# Mutating a nanobody against a cyanobacterial DUF433 protein

The target was a DUF433 domain-containing protein from Cyanophyceae, possibly one domain of it.

Target sequence: MFAETSSRYVTRNPEILGGEPIITGTRTSIRAIVGLWRLGIMPEKIPNHLPHLTLAQVFDALSFYLDHQAEINDYIERNQIPNELVHPAVKAALGTV

Starting nanobody, numbered sequentially along the chain: QVQLVESGGGVVQTGDSLMLSCTVSGHTFSTLLMGWFRQTPRKQREFVAAISGSGSKTIYGNSVKGRFTVSRDNAKNMVYLRMNSLKPEDTAVYFCAVGAFDADDVTDPSRYLYWGQGTQVTVSS

The predicted pose of the binder on its target:
Amino acid sequence: MFAETSSRYVTRNPEILGGEPIITGTRTSIRAIVGLWRLGIMPEKIPNHLPHLTLAQVFDALSFYLDHQAEINDYIERNQIPNELVHPAVKAALGTV
Amino acid sequence: QVQLVESGGGVVQTGDSLMLSCTVSGHTFSTLLMGWFRQTPRKQREFVAAISGSGSKTIYGNSVKGRFTVSRDNAKNMVYLRMNSLKPEDTAVYFCAVGAFDADDVTDPSRYLYWGQGTQVTVSS
Repeated sequence: MFAETSSRYVTRNPEILGGEPIITGTRTSIRAIVGLWRLGIMPEKIPNHLPHLTLAQVFDALSFYLDHQAEINDYIERNQIPNELVHPAVKAALGTV
Repeated sequence: QVQLVESGGGVVQTGDSLMLSCTVSGHTFSTLLMGWFRQTPRKQREFVAAISGSGSKTIYGNSVKGRFTVSRDNAKNMVYLRMNSLKPEDTAVYFCAVGAFDADDVTDPSRYLYWGQGTQVTVSS
């Protein structure tokens, strides 16, 4: 094993999304970037949906995904469906407002 | 590019069952969150059901829970909505859609990027 420069933009922070892979300095997960790509959005167009990201960050995220597919696919699956529906008034009160 | 085509709509009687299908073409189907919505001319689009990419998790709108079942066959790139105990208030155009990746808002139509053209279901009293 050697210390490497391989992932310039991807990190894990236990306090952000429970430690799932994110773009450094953001709360944007690799699974979110992969999800857009899987919907057929070309990598060059992903920053149109996530305008705080550069194309270099997008490509690094996709490269990371290709080396960590099982992990990222599991994150995608776990985060698609909530355990219960939250009433809209309660959801607004809980925090994205 | 993801494309969705619904089928299976029709005219049925109160109490009947009907199964809708959604054929999905495009990228990797098995990772895509899929949702079913319905719309009448005078109402906003109502969430019906959603299913995770693997099919392991499902969730239903309150008005259909217990009567409708969403399922998928990833080998055939198909999503299904089985509708039992149909009522006149289930009359609507039904749409399948591909969902957003942070599904905290699974019921929010604006979070779905691609939609089918819809299939009409009419339930006679």

The site combined helical target residues, including Arg38, Leu39, Asn73, Glu77 and Lys91, with a loop from Gln80 to Leu85. All structures and outcomes here were computed, and none was tested experimentally.

Each variant was built on and compared with the template, the best design so far. Mutated residues belong to the binder, and their contact partners to the target.

## Variant 1

The binder was altered by Leu33Gln, Ile51Val, Gly53Thr and Lys57Gln. Leu33, Ile51 and Lys57 had touched Ile81 to varying degrees, while Leu33 and the Gly53 backbone met Gln80. The predicted grip loosened, and no reliable pose emerged. Polar glutamine at 33 may have suited Ile81 poorly.

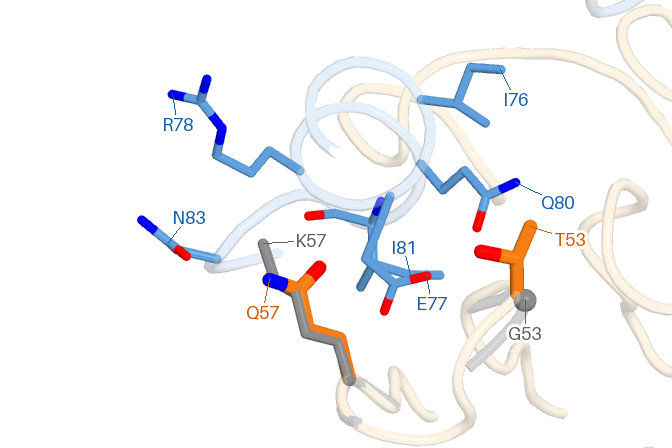
Lys57Gln and Gly53Thr overlaid on the template pose near target Glu77, Gln80 and Ile81, with old side chains gray, new ones orange and target residues blue. These views use one predicted model apiece and draw its polar contacts as dashes; some don't hold up in repeat predictions, and the text doesn't count them.

## Variant 2

His27Trp replaced a CDR1 residue grazing Arg38 and Gly40, and Phe101Tyr a CDR3 ring resting on Leu36. Predicted affinity was compromised. The binding mode was uncertain, leaving the cost of either larger side chain unresolved.

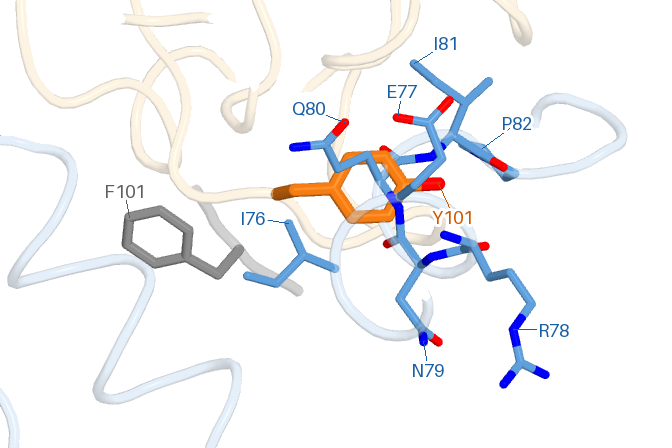
Phe101Tyr overlaid on the template pose near target Ile76, Asn79 and Gln80.

## Variant 3

Ser52Thr changed a CDR2 residue that hydrogen-bonded to Glu77 and touched Gln80, while Gly99Ser changed one brushing Leu39. The pair was modelled as affinity-reducing, without a dependable pose. Threonine kept a hydroxyl, so crowding at either position was a possible cause.

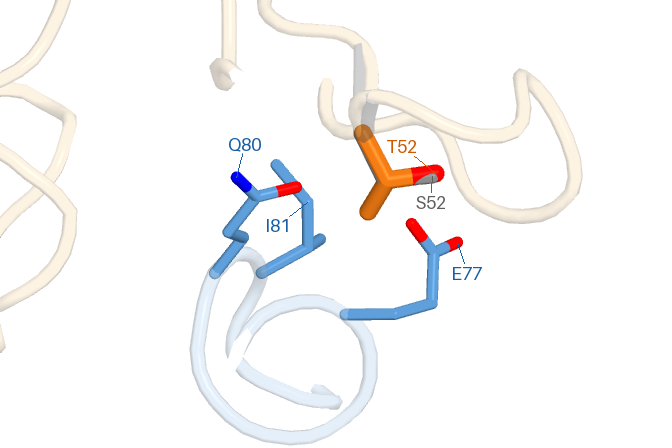
Ser52Thr overlaid on the template pose beside target Glu77, Gln80 and Ile81.

## Variant 4

This variant combined Thr31Gly, Ser54Gly, Ser56Thr and Ala103Glu. Thr31 had hydrogen-bonded to Arg38 and Gln80, both serines to Glu77, and the Ala103 backbone to Asn79. The computed verdict was reduced binding. No placement was convincing, perhaps because the glycines removed side-chain contacts and made two loops more flexible.

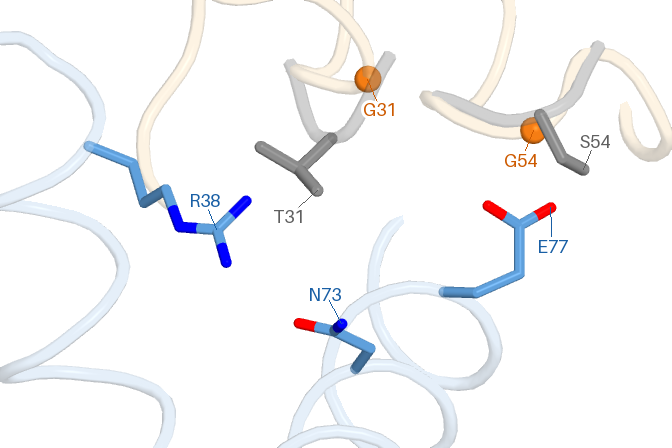
Thr31Gly and Ser54Gly overlaid on the template pose near target Arg38, Asn73 and Glu77.

## Variant 5

Ser52Gly and Ser54Pro replaced two hydrogen-bond partners of Glu77. The predicted outcome was a decline, with the pose unresolved. Both hydroxyls disappeared and proline lacks a backbone NH, probably leaving the carboxylate short of donors.

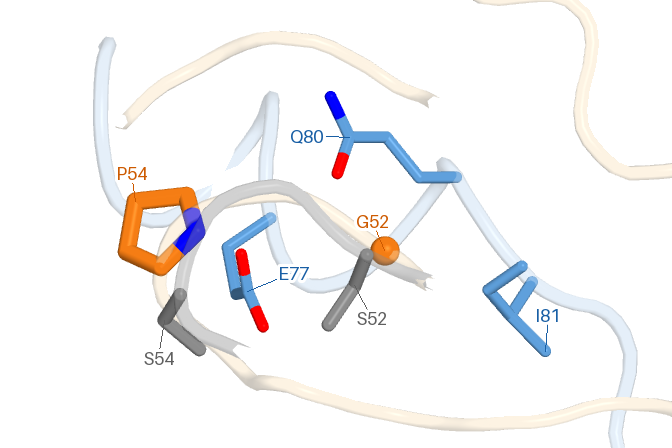
Ser54Pro and Ser52Gly overlaid on the template pose by target Glu77, Gln80 and Ile81.

## Variant 6

Ile51Leu and Gly53Val altered CDR2, where Ile51 skimmed Ile81 and the Gly53 backbone bonded to Gln80. The modelled grip weakened, and the binder could not be placed reliably. As with threonine earlier, a branched side chain may not have fitted the turn at 53.

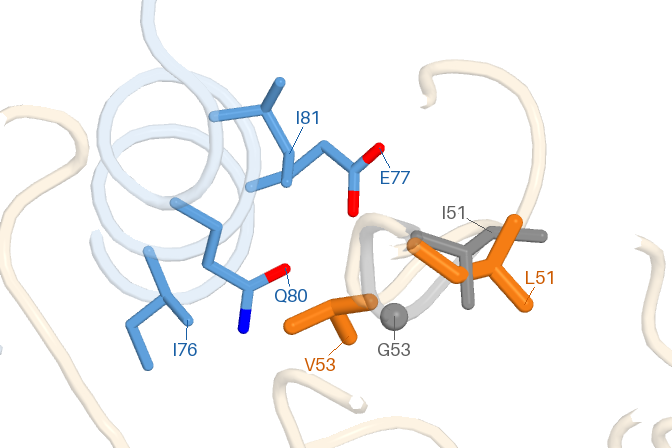
Gly53Val and Ile51Leu overlaid on the template pose near target Glu77, Gln80 and Ile81.

## Variant 7

The mutations were Ser52Ala, Ile59Met, Phe101Asp and Asp104Gln. Ser52 had bonded to Glu77, Ile59 had covered Ile81, Pro82, Glu84 and Leu85, Phe101 had met Leu36, and the Asp104 backbone had bonded to Lys91. Expected affinity fell, and no credible complex formed. Losing a hydroxyl and putting charge at a hydrophobic contact were both plausible costs.

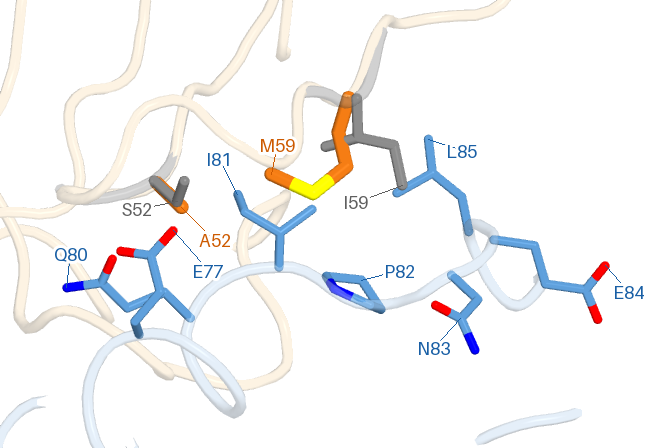
Ile59Met and Ser52Ala overlaid on the template pose along target Glu77 and Gln80 to Leu85.

## Variant 8

Leu33Lys and Ala103Ile changed two residues lying against Gln80, with Leu33 also touching Ile81. Together they were predicted to reduce affinity, and the pose was doubtful. Lysine may have brought an unpaired charge beside Ile81, or isoleucine too much bulk.

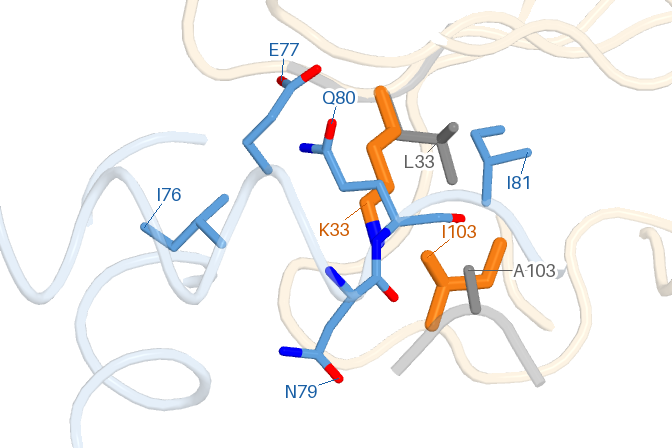
Leu33Lys and Ala103Ile overlaid on the template pose near target Asn79, Gln80 and Ile81.

## Variant 9

Ala50Asp, Phe101Asn, Leu113Gln and Tyr114Leu came together. Ala50 had grazed Ile81, Phe101 had touched Leu36, and the other two had rested on Leu39. The modelled verdict was weaker binding, with no trustworthy pose. Three polar replacements facing hydrophobic residues may have been too many.

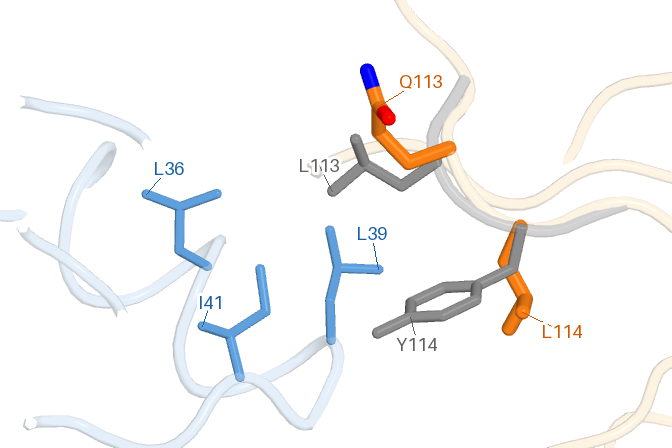
Leu113Gln and Tyr114Leu overlaid on the template pose near target Leu36, Leu39 and Ile41.

## Variant 10

Leu32Ile changed a contact with Leu39, and Ala103Phe a residue tucked against Asn79 and Gln80. Predicted binding declined, and the arrangement was uncertain. Like glutamate and isoleucine, phenylalanine may have been too large for position 103.

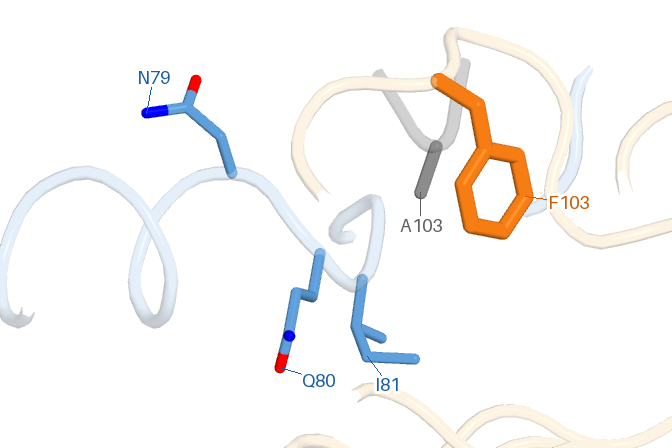
Ala103Phe overlaid on the template pose beside target Asn79, Gln80 and Ile81.

## Variant 11

The binder received Thr31Trp, Ile59Met, Phe101Leu and Ala103Leu. The old residues had contacted, respectively, Arg38 and Gln80, the loop around Ile81, Leu36, and Asn79 and Gln80. The computed grip loosened. With no settled pose, contacts could not explain why.

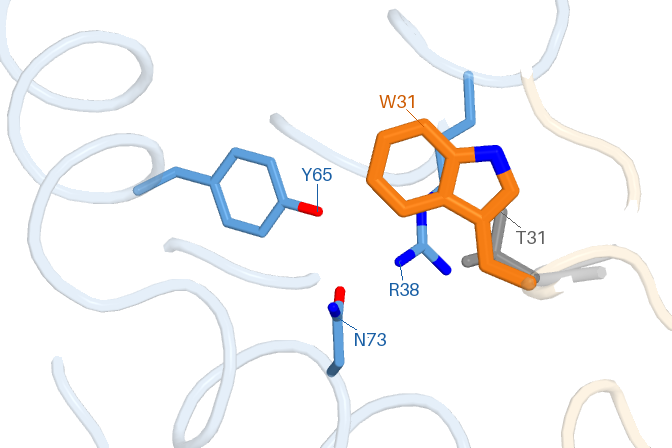
Thr31Trp with target Arg38, Tyr65 and Asn73.

## Variant 12

Ser54Arg replaced a serine bonded to Glu77 through both side chain and backbone, and Leu113Ala shortened a contact with Leu39. Predicted affinity improved, and this variant became the template.

The pose shifted. Arg54 kept the backbone bond and lay against Asn73 and Glu77, while Ala113 made no lasting contact. Binder Ser56 engaged Glu77 more fully, and Tyr114 bonded to the Leu39 backbone. These gains apparently outweighed losing the Thr31 hydrogen bond to Arg38 and the packing of Leu32 on Leu39 and Val106 on Pro82, though neither mutation was tested alone.

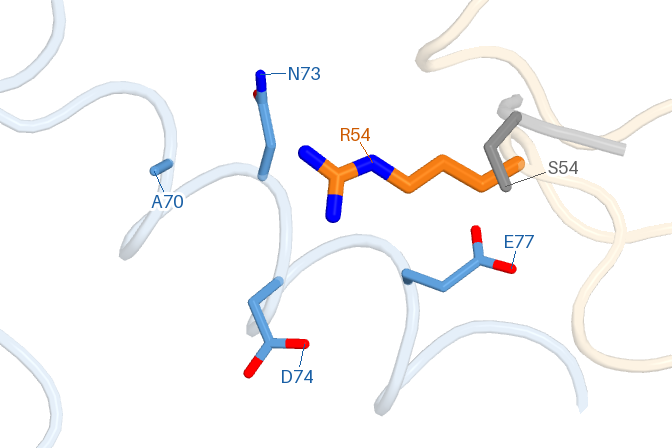
Ser54Arg with target Asn73, Asp74 and Glu77.

## Variant 13

Thr28Asn and Thr31Phe altered CDR1, where Thr28 touched Arg38 and Thr31 retained only its backbone bond to Gln80. The pair was modelled as strongly affinity-enhancing and was carried forward.

The pose moved again. Asn28 hydrogen-bonded to both the side chain and backbone of Arg38. Phe31 lay against Arg38 and Asn73 while keeping the Gln80 bond, and binder Lys57 gained a bond to the Ile81 backbone. An amide and an aromatic face probably complemented each other around the arginine.

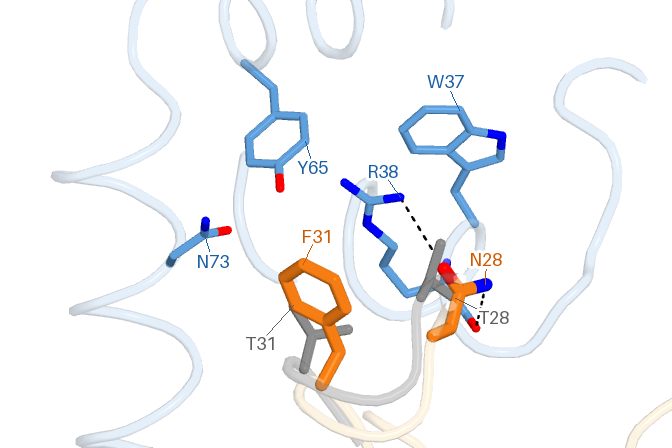
Thr31Phe and Thr28Asn with target Trp37, Arg38, Tyr65 and Asn73.

## Variant 14

Phe31Trp, Ser52Asn, Arg54Lys and Phe101Gly were combined. Phe31 had met Arg38, Asn73 and Gln80, Ser52 and Arg54 had held Glu77, and Phe101 now lay on target Arg31, Ala32 and Gly35. The predicted verdict was greatly reduced binding, with no reliable pose. Glycine removed a whole ring, and tryptophan may have overfilled position 31.

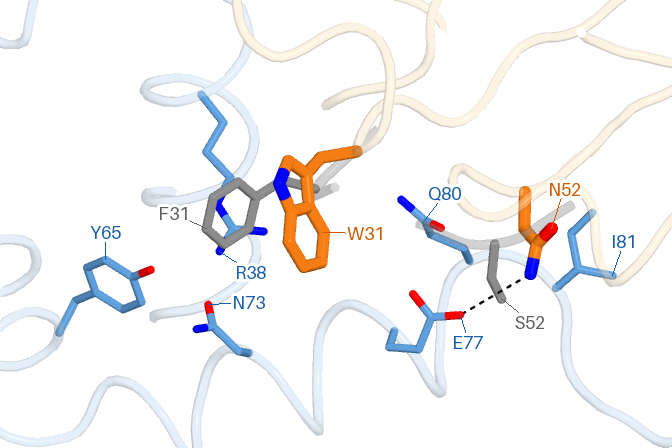
Phe31Trp and Ser52Asn with target Arg38, Asn73, Glu77 and Gln80.

## Variant 15

Arg54Ser reverted the residue lying against Asn73 and Glu77, and Phe101Leu replaced the ring on target Arg31, Ala32 and Gly35. The computed outcome was a steep decline.

Ser54 hydrogen-bonded to Glu77 but no longer reached Asn73, and binder Ser56 lost its packing and backbone bond to Glu77. Leu101 touched only Gly35. Both smaller side chains covered less of the target, a likely shared cause.

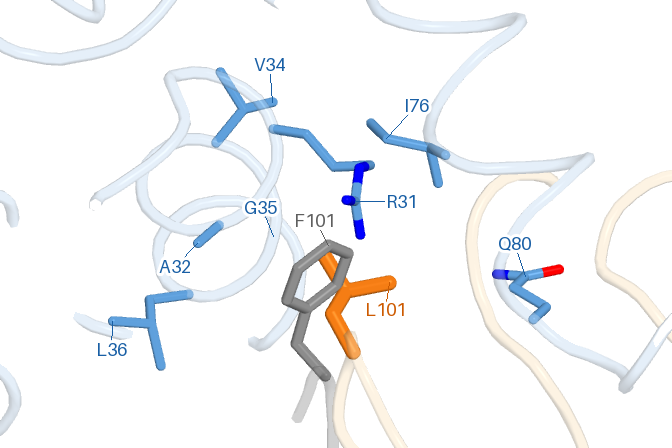
Phe101Leu with target Arg31, Ala32, Gly35 and Ile76.

## Variant 16

The binder was altered by Leu32Tyr, Leu33Met, Met34Ile and Val106Ile. In this template Leu32 touched Leu39, Leu33 met Gln80 and Ile81, Met34 had no stable contact, and Val106 only brushed Gln80 to Pro82. The predicted grip tightened, and all four were kept.

Tyr32 lay against Arg38 and Leu39 and bonded to the Arg38 backbone. Met33 kept the same partners, and Ile34 still made no steady contact. Ile106 reached Pro82 and Leu85, while binder Phe47 gained contact with Leu85, and Ile59 with Pro82 and Glu84. The extra bond and fuller loop coverage may both have helped.

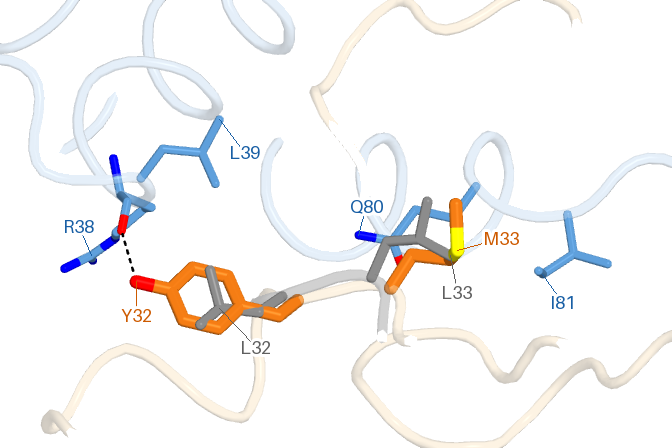
Leu32Tyr and Leu33Met with target Arg38, Leu39, Gln80 and Ile81.

## Variant 17

The mutations were Tyr32Phe, Ile59Gly, Asp102Asn and Tyr114Asp. The tyrosines had bonded to the backbones of Arg38 and Leu39, respectively. Ile59 had covered the loop, and Asp102 had grazed target Arg31 and Ala32. Expected affinity was severely compromised.

Phe32 kept its packing but lost the bond, Asp114 lost steady contact, and Gly59 scarcely reached Ile81 and Leu85. Binder Phe47 also left Leu85. New contacts, including Asn102 with target Ala32 and binder Lys57 with Asn83, apparently could not compensate.

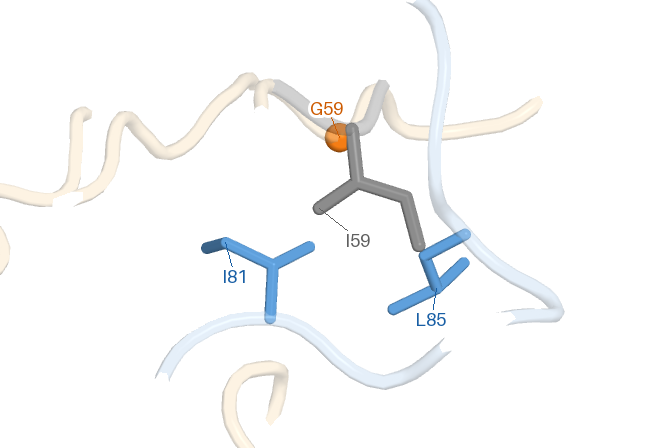
Ile59Gly near target Ile81 and Leu85, with the old binder overlaid on the new pose.

## Variant 18

Asn28Gly, Arg54Gly, Ser56Glu and Asp105Trp replaced a partner of Arg38, two partners of Glu77 and the salt bridge to Lys91. The set was predicted to reduce affinity sharply, and no dependable pose remained. Besides the lost side-chain contacts, Glu56 may have repelled Glu77.

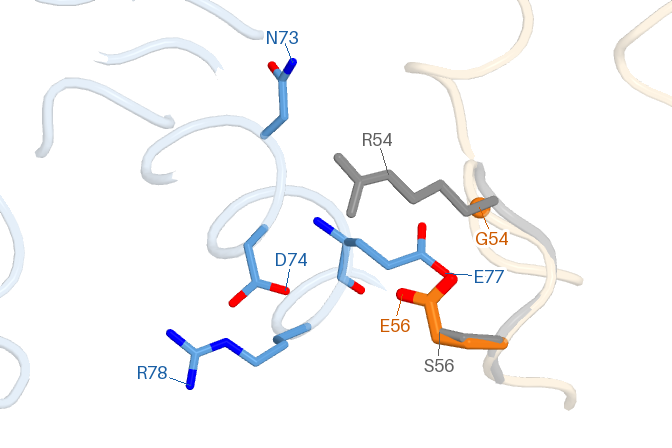
Arg54Gly and Ser56Glu overlaid on the template pose near target Asn73, Asp74, Glu77 and Arg78.

## The best design and what the target favored

Variant 16 was best overall, with a confidently modelled interface and predicted binding far better than at the start. It carried Thr28Asn, Thr31Phe, Leu32Tyr, Leu33Met, Met34Ile, Ser54Arg, Val106Ile and Leu113Ala.

Final sequence: QVQLVESGGGVVQTGDSLMLSCTVSGHNFSFYMIGWFRQTPRKQREFVAAISGRGSKTIYGNSVKGRFTVSRDNAKNMVYLRMNSLKPEDTAVYFCAVGAFDADDITDPSRYAYWGQGTQVTVSS

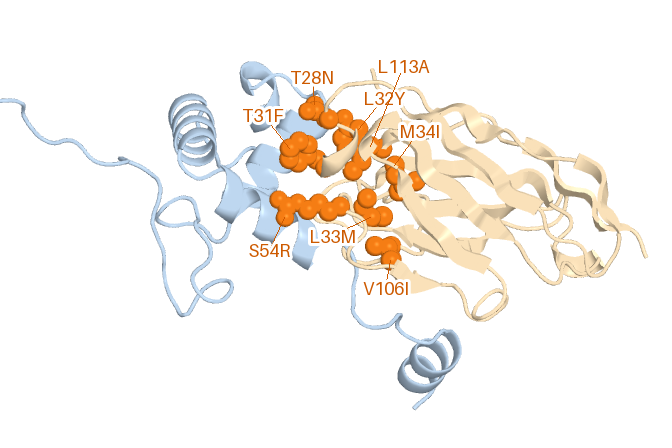
The final complex, with the target pale blue, the binder pale orange and mutated side chains as orange spheres.

Because mutations always came in groups, individual preferences remained inferences. Around target Arg38 and Leu39, the predictions favored aromatic packing combined with hydrogen bonding, supplied by binder Asn28, Phe31, Tyr32 and Tyr114. At target Glu77, they favored small donors at 52 and 56, glycine at 53, and arginine at 54 reaching Asn73.

Target Ile81, Pro82 and Leu85 were best covered by hydrophobic side chains, chiefly binder Met33, Phe47, Ile59 and Ile106. Binder Phe101 finally lay against target Gly35, Leu39 and Ile76, and binder Asp105 paired with Lys91.

The predictions argued against replacing binder Ser52 or Phe101, enlarging Gly53 or Ala103, or using tryptophan at 31. They also disfavored removing the tyrosine hydroxyls, placing polar residues against target Ile81, and bringing negative charge toward target Glu77.